# Stepwise mutation of a nanobody against an ABM domain-containing protein

The target was an ABM domain-containing protein from unclassified Nitrospirota.

Target sequence: MFAGFQTFECKQGKKFEMVMLWNSAILPELAKQSGCKGGLLLVDPESNKCMGIELWDDDVAASSFDTNGSFQKLAAKLTPVVTAPPERRQLQVMAQNVTQGT

Starting nanobody, numbered sequentially along the chain: EVQLQESGGGLVQAGGSLRLSCAASGRTSGIPFNGWFRQAPGKEREFVAEISRNGNRIYYADSVKGRFTISRDNAKNTVYLQMNSLKPEDTAVYYCAALASRAIAAMYWGQGTQVTVSS

All structures and binding effects described here were computed, and would need to be confirmed by experiment.

## Step 1: L99M

The predicted affinity with L99M showed no real departure from that of the starting design, which served as the first reference. Leu99, in the binder's CDR3, lay against Phe16 and Val19 on a target helix. Methionine is similarly sized and also hydrophobic, which may explain the tolerance, but the variant could not be placed reliably on the target. Leucine was kept.

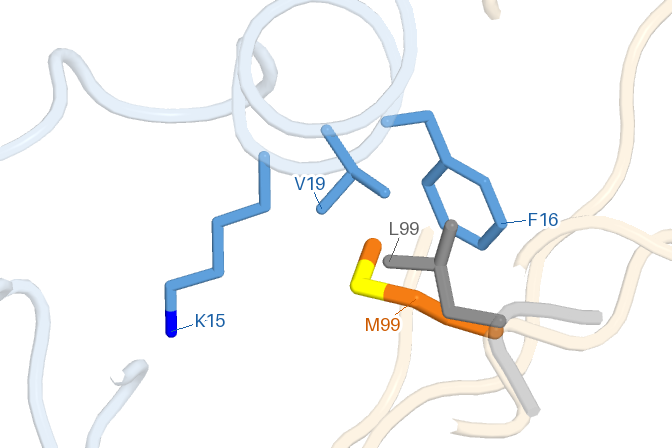
L99M beside target Lys15, Phe16 and Val19, with the old side chain in gray, the new one in orange and target residues in blue. Only one of the repeated predictions is pictured each time, with dashes for its possible hydrogen bonds; only those that persist from model to model count as bonds in the text.

## Step 2: L99Y

With L99Y, the binder was expected to bind less avidly, and the mutation was dropped. No dependable binding geometry emerged to show what became of the contacts with target Phe16 and Val19. Since methionine had been tolerated, the site plausibly accepted an aliphatic chain more readily than a broad, rigid ring with a polar tip.

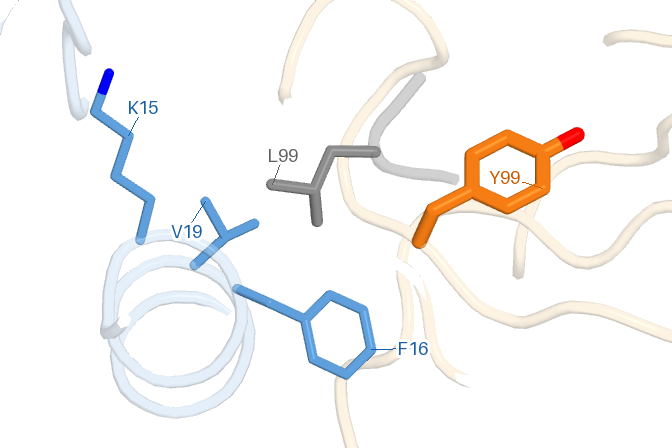
L99Y with target Lys15, Phe16 and Val19.

## Step 3: E50I

Engineered into the reference, E50I loosened predicted binding and was not retained. Glu50, in CDR2, had rested against target Lys15, putting an acidic group near a basic one. Isoleucine offers neither charge nor side-chain hydrogen bonds, so it may have been a poor match for this polar spot, although its own contacts could not be established.

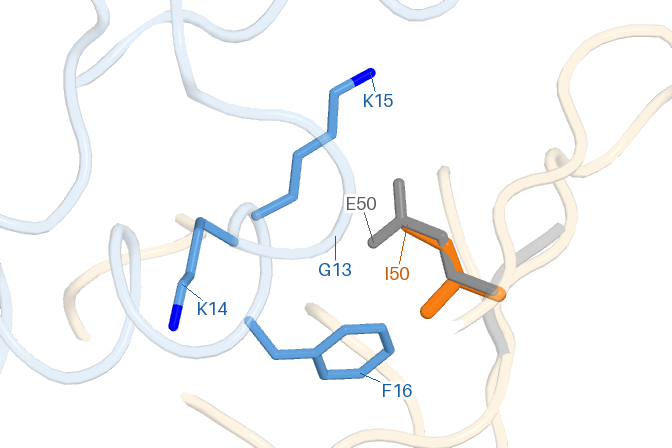
E50I, overlaid on the earlier design's pose, with target Gly13, Lys14, Lys15 and Phe16.

## Step 4: N34S

Modeling suggested that, upon N34S, the binder retained its affinity. Asn34, in CDR1, only grazed target Phe16, and serine did the same. Exchanging one small polar residue for another at so marginal a contact apparently mattered little, and the reference stayed as it was.

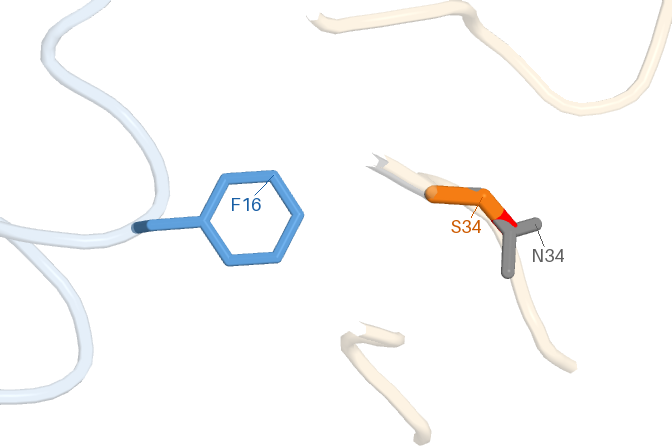
N34S with target Phe16.

## Step 5: A98F and L99Y

For A98F combined with L99Y, computed affinity declined from the reference. Binder Ala98 had made only glancing contact with target Phe16, whereas Leu99 had pressed against target Phe16 and Val19. Two adjacent aromatic rings might have crowded this part of CDR3, but the variant's placement was uncertain. Because L99Y was already unfavorable alone, no separate penalty could be assigned to A98F. Both were discarded.

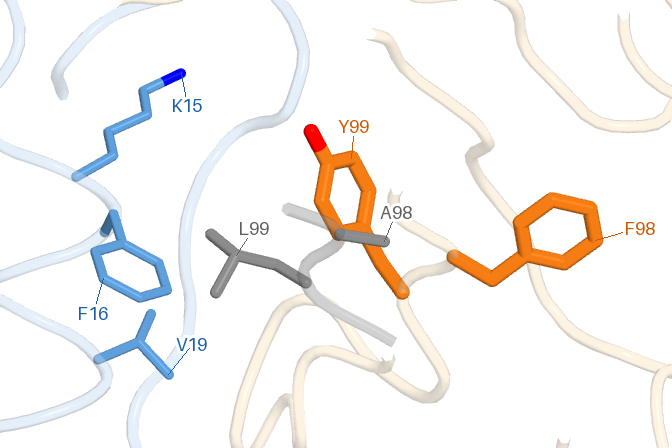
A98F and L99Y with target Lys15, Phe16 and Val19.

## Step 6: F33Y and A97Q

With F33Y and A97Q, the binder was predicted to hold the target less tightly, so neither was kept. Phe33, in CDR1, had contacted target Lys15, Phe16, Val43 and Pro45, while Ala97, in CDR3, sat against target Phe16. Both mutations added bulk and polarity near that hydrophobic ring, a possible cause of the loss. The modeled complex was too uncertain to confirm this, and the two effects could not be separated.

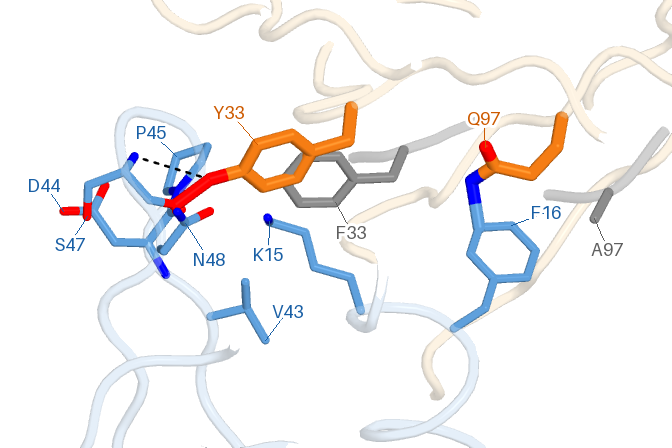
F33Y and A97Q with target residues including Lys15, Phe16, Val43 and Pro45.

## Step 7: F33A

Introduced into the reference, F33A preserved predicted binding. Alanine gave up the ring's broad contacts and merely brushed target Phe16. Elsewhere, binder Pro32 settled against target Pro45, binder Arg53 formed a salt bridge with target Glu46, and binder Arg57 shifted its packing from target Glu46 to Ser47. These adjustments may have compensated for the missing ring, illustrating that a residue with extensive contacts need not be indispensable. With no gain predicted, Phe33 remained.

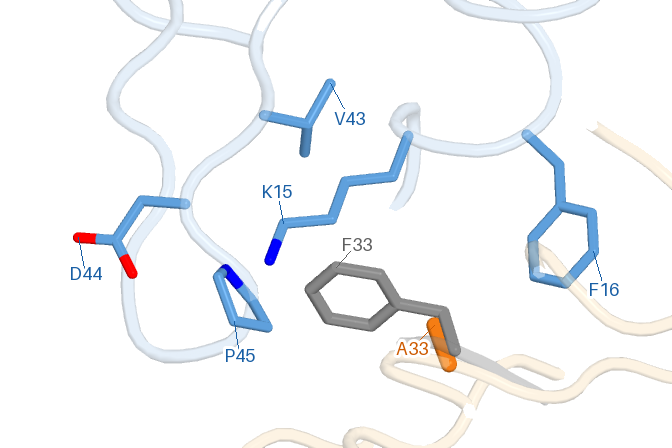
F33A with target Lys15, Phe16, Val43, Asp44 and Pro45.

## Step 8: M107V

Modeling suggested that the binder gained affinity upon M107V, and this variant became the reference. Met107, in CDR3, had reached target Phe16, Val19 and Met20. The shorter valine touched only Val19 and Met20, while the binder's framework residue Trp109 gained a contact with target Met20.

Farther away, binder Phe33 lost contact with target Val43, and binder Tyr59 lost its hydrogen bond to target Asn48. A compact, less flexible side chain may have suited the helix surface and let the tryptophan approach, outweighing those losses.

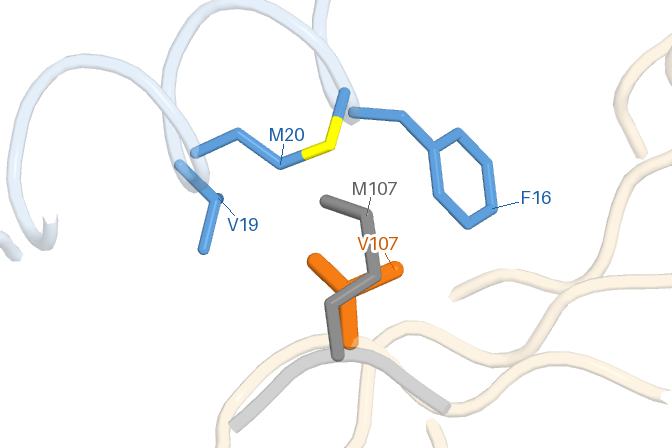
M107V with target Phe16, Val19 and Met20.

## Step 9: N54S and R57Y

Predicted affinity with N54S and R57Y improved over the reference, and both CDR2 mutations were carried forward with M107V. Binder Asn54, which had hydrogen-bonded to target Glu46 in the starting design, scarcely reached it in the M107V reference. Ser54 made that bond, and binder Ser52 gained one to the same glutamate. Binder Arg57 had lain against target Glu46 and Ser47; tyrosine kept these contacts, extended to target Lys15 and Asn48, and hydrogen-bonded to Asn48.

A salt bridge present in the reference between binder Glu50 and target Lys15 was lost. Small hydroxyl donors around a carboxylate, together with a ring spread over the target loop, plausibly made up for it, although neither mutation could be credited alone.

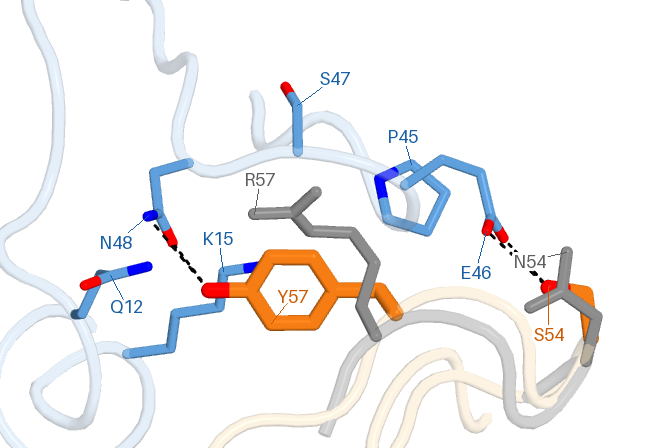
N54S and R57Y with target residues including Lys15, Glu46, Ser47 and Asn48.

## Step 10: Y57I

With Y57I, the binder was expected to bind far less avidly, and tyrosine was retained. Binder Tyr57 had covered target Lys15, Glu46, Ser47 and Asn48, with a hydrogen bond to the last. The isoleucine variant had no trustworthy bound arrangement. Unlike arginine or tyrosine, isoleucine branches close to the backbone and is wholly nonpolar, so it may have matched this polar loop in neither shape nor chemistry.

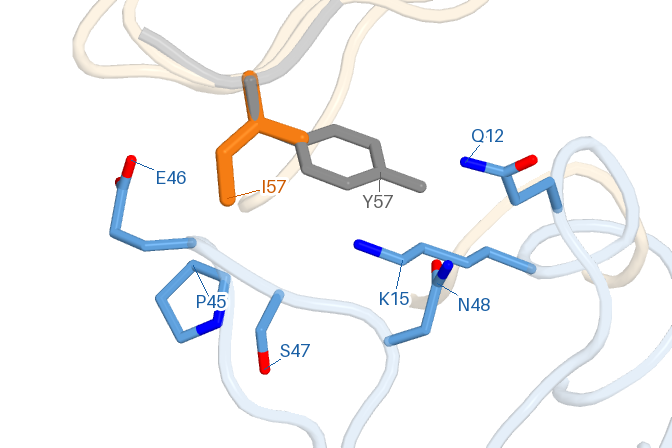
Y57I, overlaid on the earlier design's pose, with target residues including Lys15, Glu46, Ser47 and Asn48.

## Step 11: F33Y

Engineered into the reference on its own, F33Y greatly weakened predicted binding and was rejected. Binder Phe33 had nestled among target Lys15, Phe16 and Pro45. Tyrosine adds only a hydroxyl, but that group may have lacked room or a hydrogen-bonding partner. This remained an inference, since the variant could not be positioned with confidence, but it agreed with the earlier tolerance of the smaller alanine.

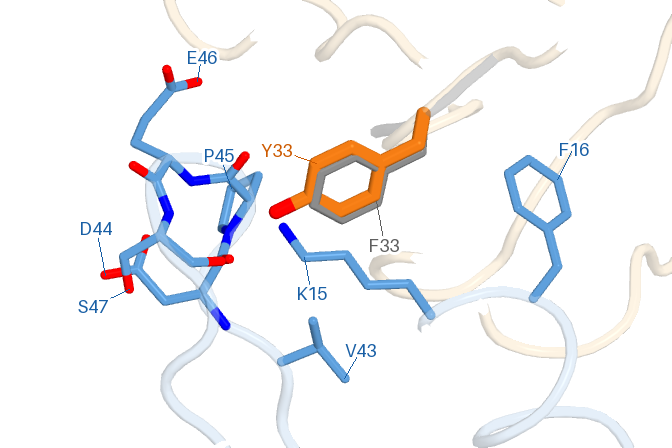
F33Y, overlaid on the earlier design's pose, with target residues including Lys15, Phe16, Val43 and Pro45.

## Step 12: E50L and A97Y

Modeling suggested that, upon E50L and A97Y, the binder suffered a large loss of affinity. In the reference, binder Glu50 lightly touched target Gly13, Lys15 and Phe16, and binder Ala97 lay against Phe16. The new contacts were unresolved. The pair echoed two earlier setbacks, a hydrophobic residue at position 50 and a larger one at position 97, so either or both could have been responsible. Neither was kept.

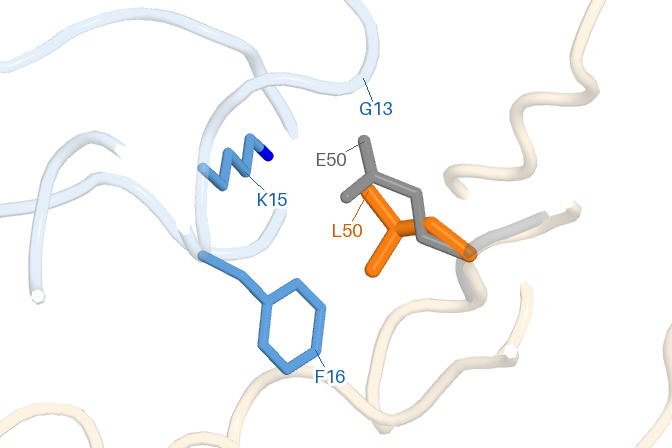
E50L, overlaid on the earlier design's pose, with target Gly13, Lys15 and Phe16.

## Step 13: F33I and Y57H

Computed affinity with F33I and Y57H stayed about level with the reference, which was left unchanged. Binder Ile33 reproduced the contacts of phenylalanine with target Lys15, Phe16 and Pro45. Binder His57 touched only target Glu46, giving up tyrosine's wider coverage and its hydrogen bond to target Asn48.

That bond therefore seemed dispensable, at least in this pair. A flat ring with polar atoms might explain why histidine was tolerated at position 57 when isoleucine was not, though the two mutations could also have offset each other.

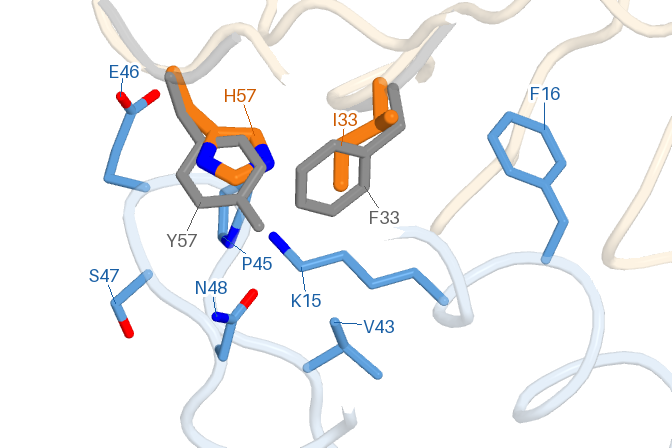
F33I and Y57H with target residues including Lys15, Phe16, Pro45, Glu46 and Asn48.

## Step 14: F33A

With F33A, now tested in the updated reference, the binder was predicted to bind much as before. Alanine again left only a faint contact with target Phe16 where the ring had met Lys15, Phe16 and Pro45, and binder Tyr57 lost its packing against target Asn48. No compensating interactions appeared this time, so the contacts did not explain the tolerance. The mutation was not adopted.

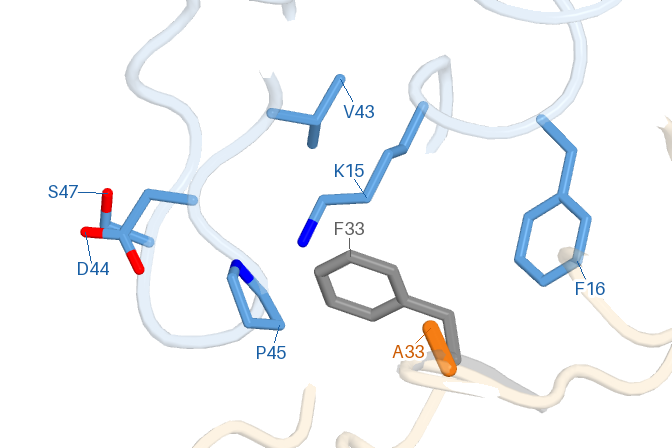
F33A with target residues including Lys15, Phe16, Pro45 and Ser47.

## Step 15: S52I

Placed in the reference, S52I loosened modeled binding and was set aside. Ser52, in CDR2, had hydrogen-bonded to target Glu46, whereas isoleucine leaned on target Pro45. Binder Ser54 also lost its hydrogen bond to Glu46, binder Tyr57 no longer lay against that glutamate, and binder Phe33 parted from target Phe16. The larger, nonpolar residue appeared to have disrupted a polar network that its new hydrophobic contact could not replace.

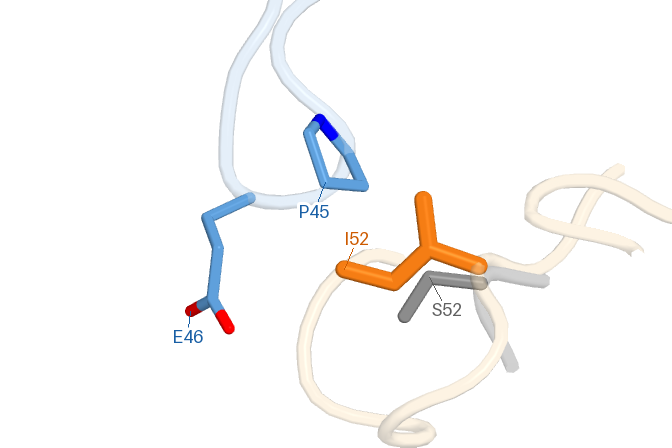
S52I with target Pro45 and Glu46.

## Step 16: I104P

Modeling indicated that the binder gained affinity upon I104P, which was incorporated into the reference. Neither isoleucine nor proline at this CDR3 position made a persistent contact with the target, so direct interactions did not account for the gain. Proline restricts the backbone and might have steadied the loop in a shape suited to binding, but this was conjecture.

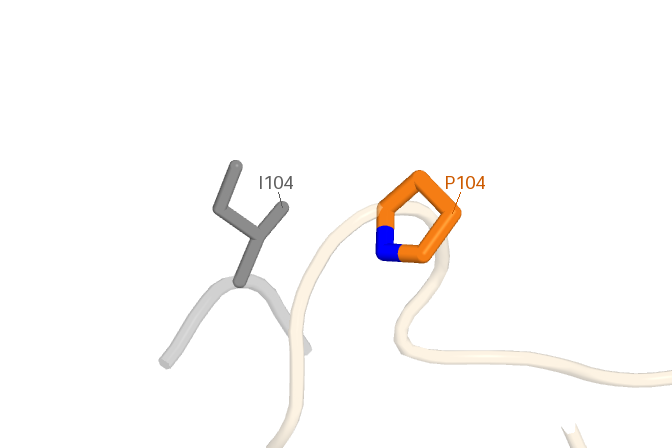
I104P, with the old binder overlaid on the new pose and no target residue close enough to be drawn.

## Step 17: Y59L

Predicted affinity with Y59L fell below that of the reference, and tyrosine stayed. Tyr59, in CDR2, had spanned target Gln12 and Gly13, while leucine reached only Gln12. Binder Glu50 lost both its packing against target Gly13 and its hydrogen bond to that residue's backbone, and binder Pro32 separated from target Pro45.

In exchange, binder Glu50 formed a salt bridge with target Lys15 and binder Phe33 touched target Val43. These gains were apparently insufficient, suggesting that a close fit around the glycine, whose backbone has no side chain to shield it, mattered more.

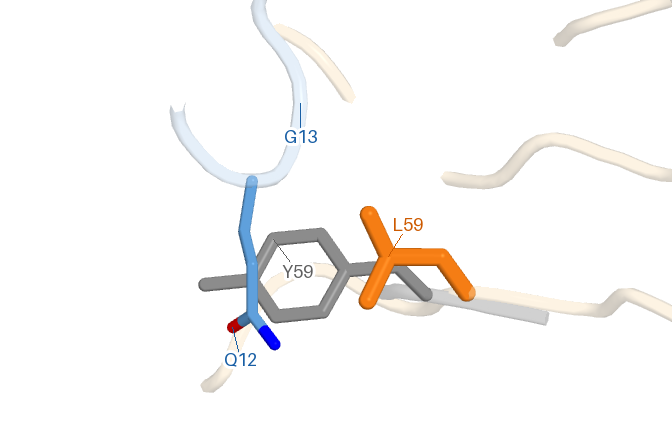
Y59L with target Gln12 and Gly13.

## Step 18: R102K

With R102K, the binder was expected to bind about as well as before. Neither arginine nor lysine at this CDR3 position engaged the target consistently, and the exchange conserved the positive charge, which probably explained the lack of effect. The reference kept Arg102.

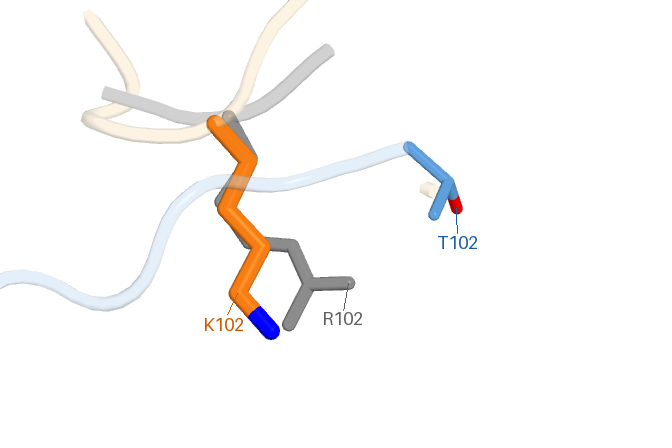
R102K with target Thr102.

## Step 19: A105K

Engineered into the reference, A105K preserved computed binding and was not taken forward. Ala105, in CDR3, had no lasting contact with the target, and lysine acquired none. The long, charged side chain was presumably accommodated in solvent.

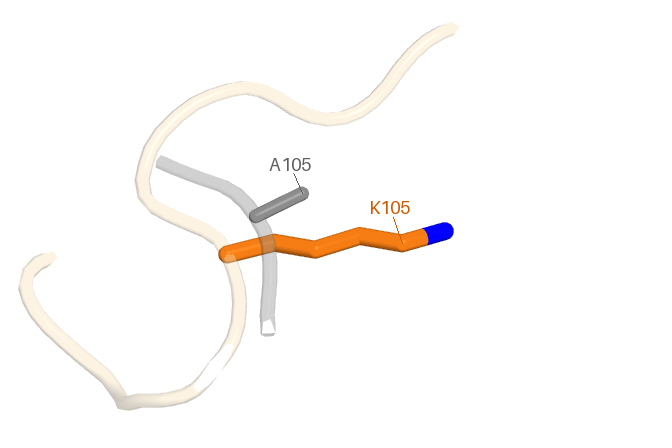
A105K, with no target residue close enough to be drawn.

## The final design

The best design was the reference established in step 16, carrying N54S, R57Y, I104P and M107V. Its predicted binding was far better than that of the starting nanobody, and its interface was modeled with moderate confidence.

Final sequence: EVQLQESGGGLVQAGGSLRLSCAASGRTSGIPFNGWFRQAPGKEREFVAEISRSGNYIYYADSVKGRFTISRDNAKNTVYLQMNSLKPEDTAVYYCAALASRAPAAVYWGQGTQVTVSS

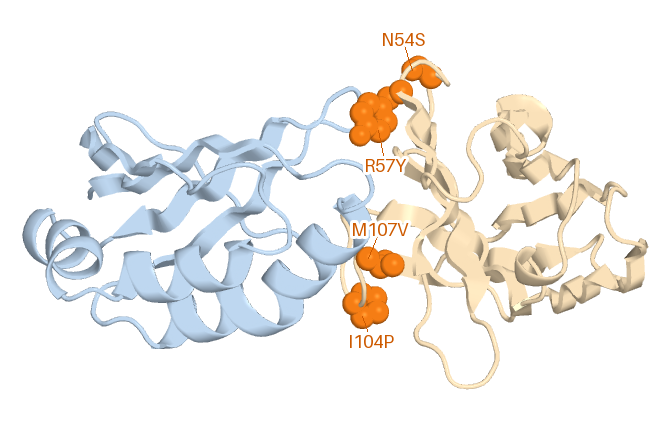
The whole final complex, with the target in pale blue, the binder in pale orange and the side chains that differ from the start as orange spheres.

## What the target wants from a binder

Over the target's helical patch of Phe16, Val19 and Met20, the predictions favored modestly sized hydrophobic residues in CDR3: Ala97, Leu99 (or methionine) and Val107, flanked by framework Phe37 and Trp109. Binder Pro32 and Phe33 extended this surface to target Pro45. Position 33 accepted nonpolar residues of several sizes, down to alanine.

At the target's polar loop of Glu46, Ser47 and Asn48, the favored combination was small hydrogen-bond donors, binder Ser52 and Ser54, with a polar ring at position 57, where tyrosine served and histidine was tolerated in a paired mutation. Around target Gln12 and Gly13, the preferred design used the aromatic rings of binder Phe47 and Tyr59 and a hydrogen bond from binder Glu50 to the target backbone. Away from the contacts, proline was favored at binder position 104.

The predictions argued against tyrosine at binder positions 33 and 99, isoleucine at 50, 52 and 57, and leucine at 59. Larger residues at 97 and 98 appeared only in unfavorable pairs, so their individual effects remained unknown. Overall, the models favored compact, nonpolar CDR3 side chains against the helix and side chains capable of hydrogen bonding where CDR2 met the target's loops.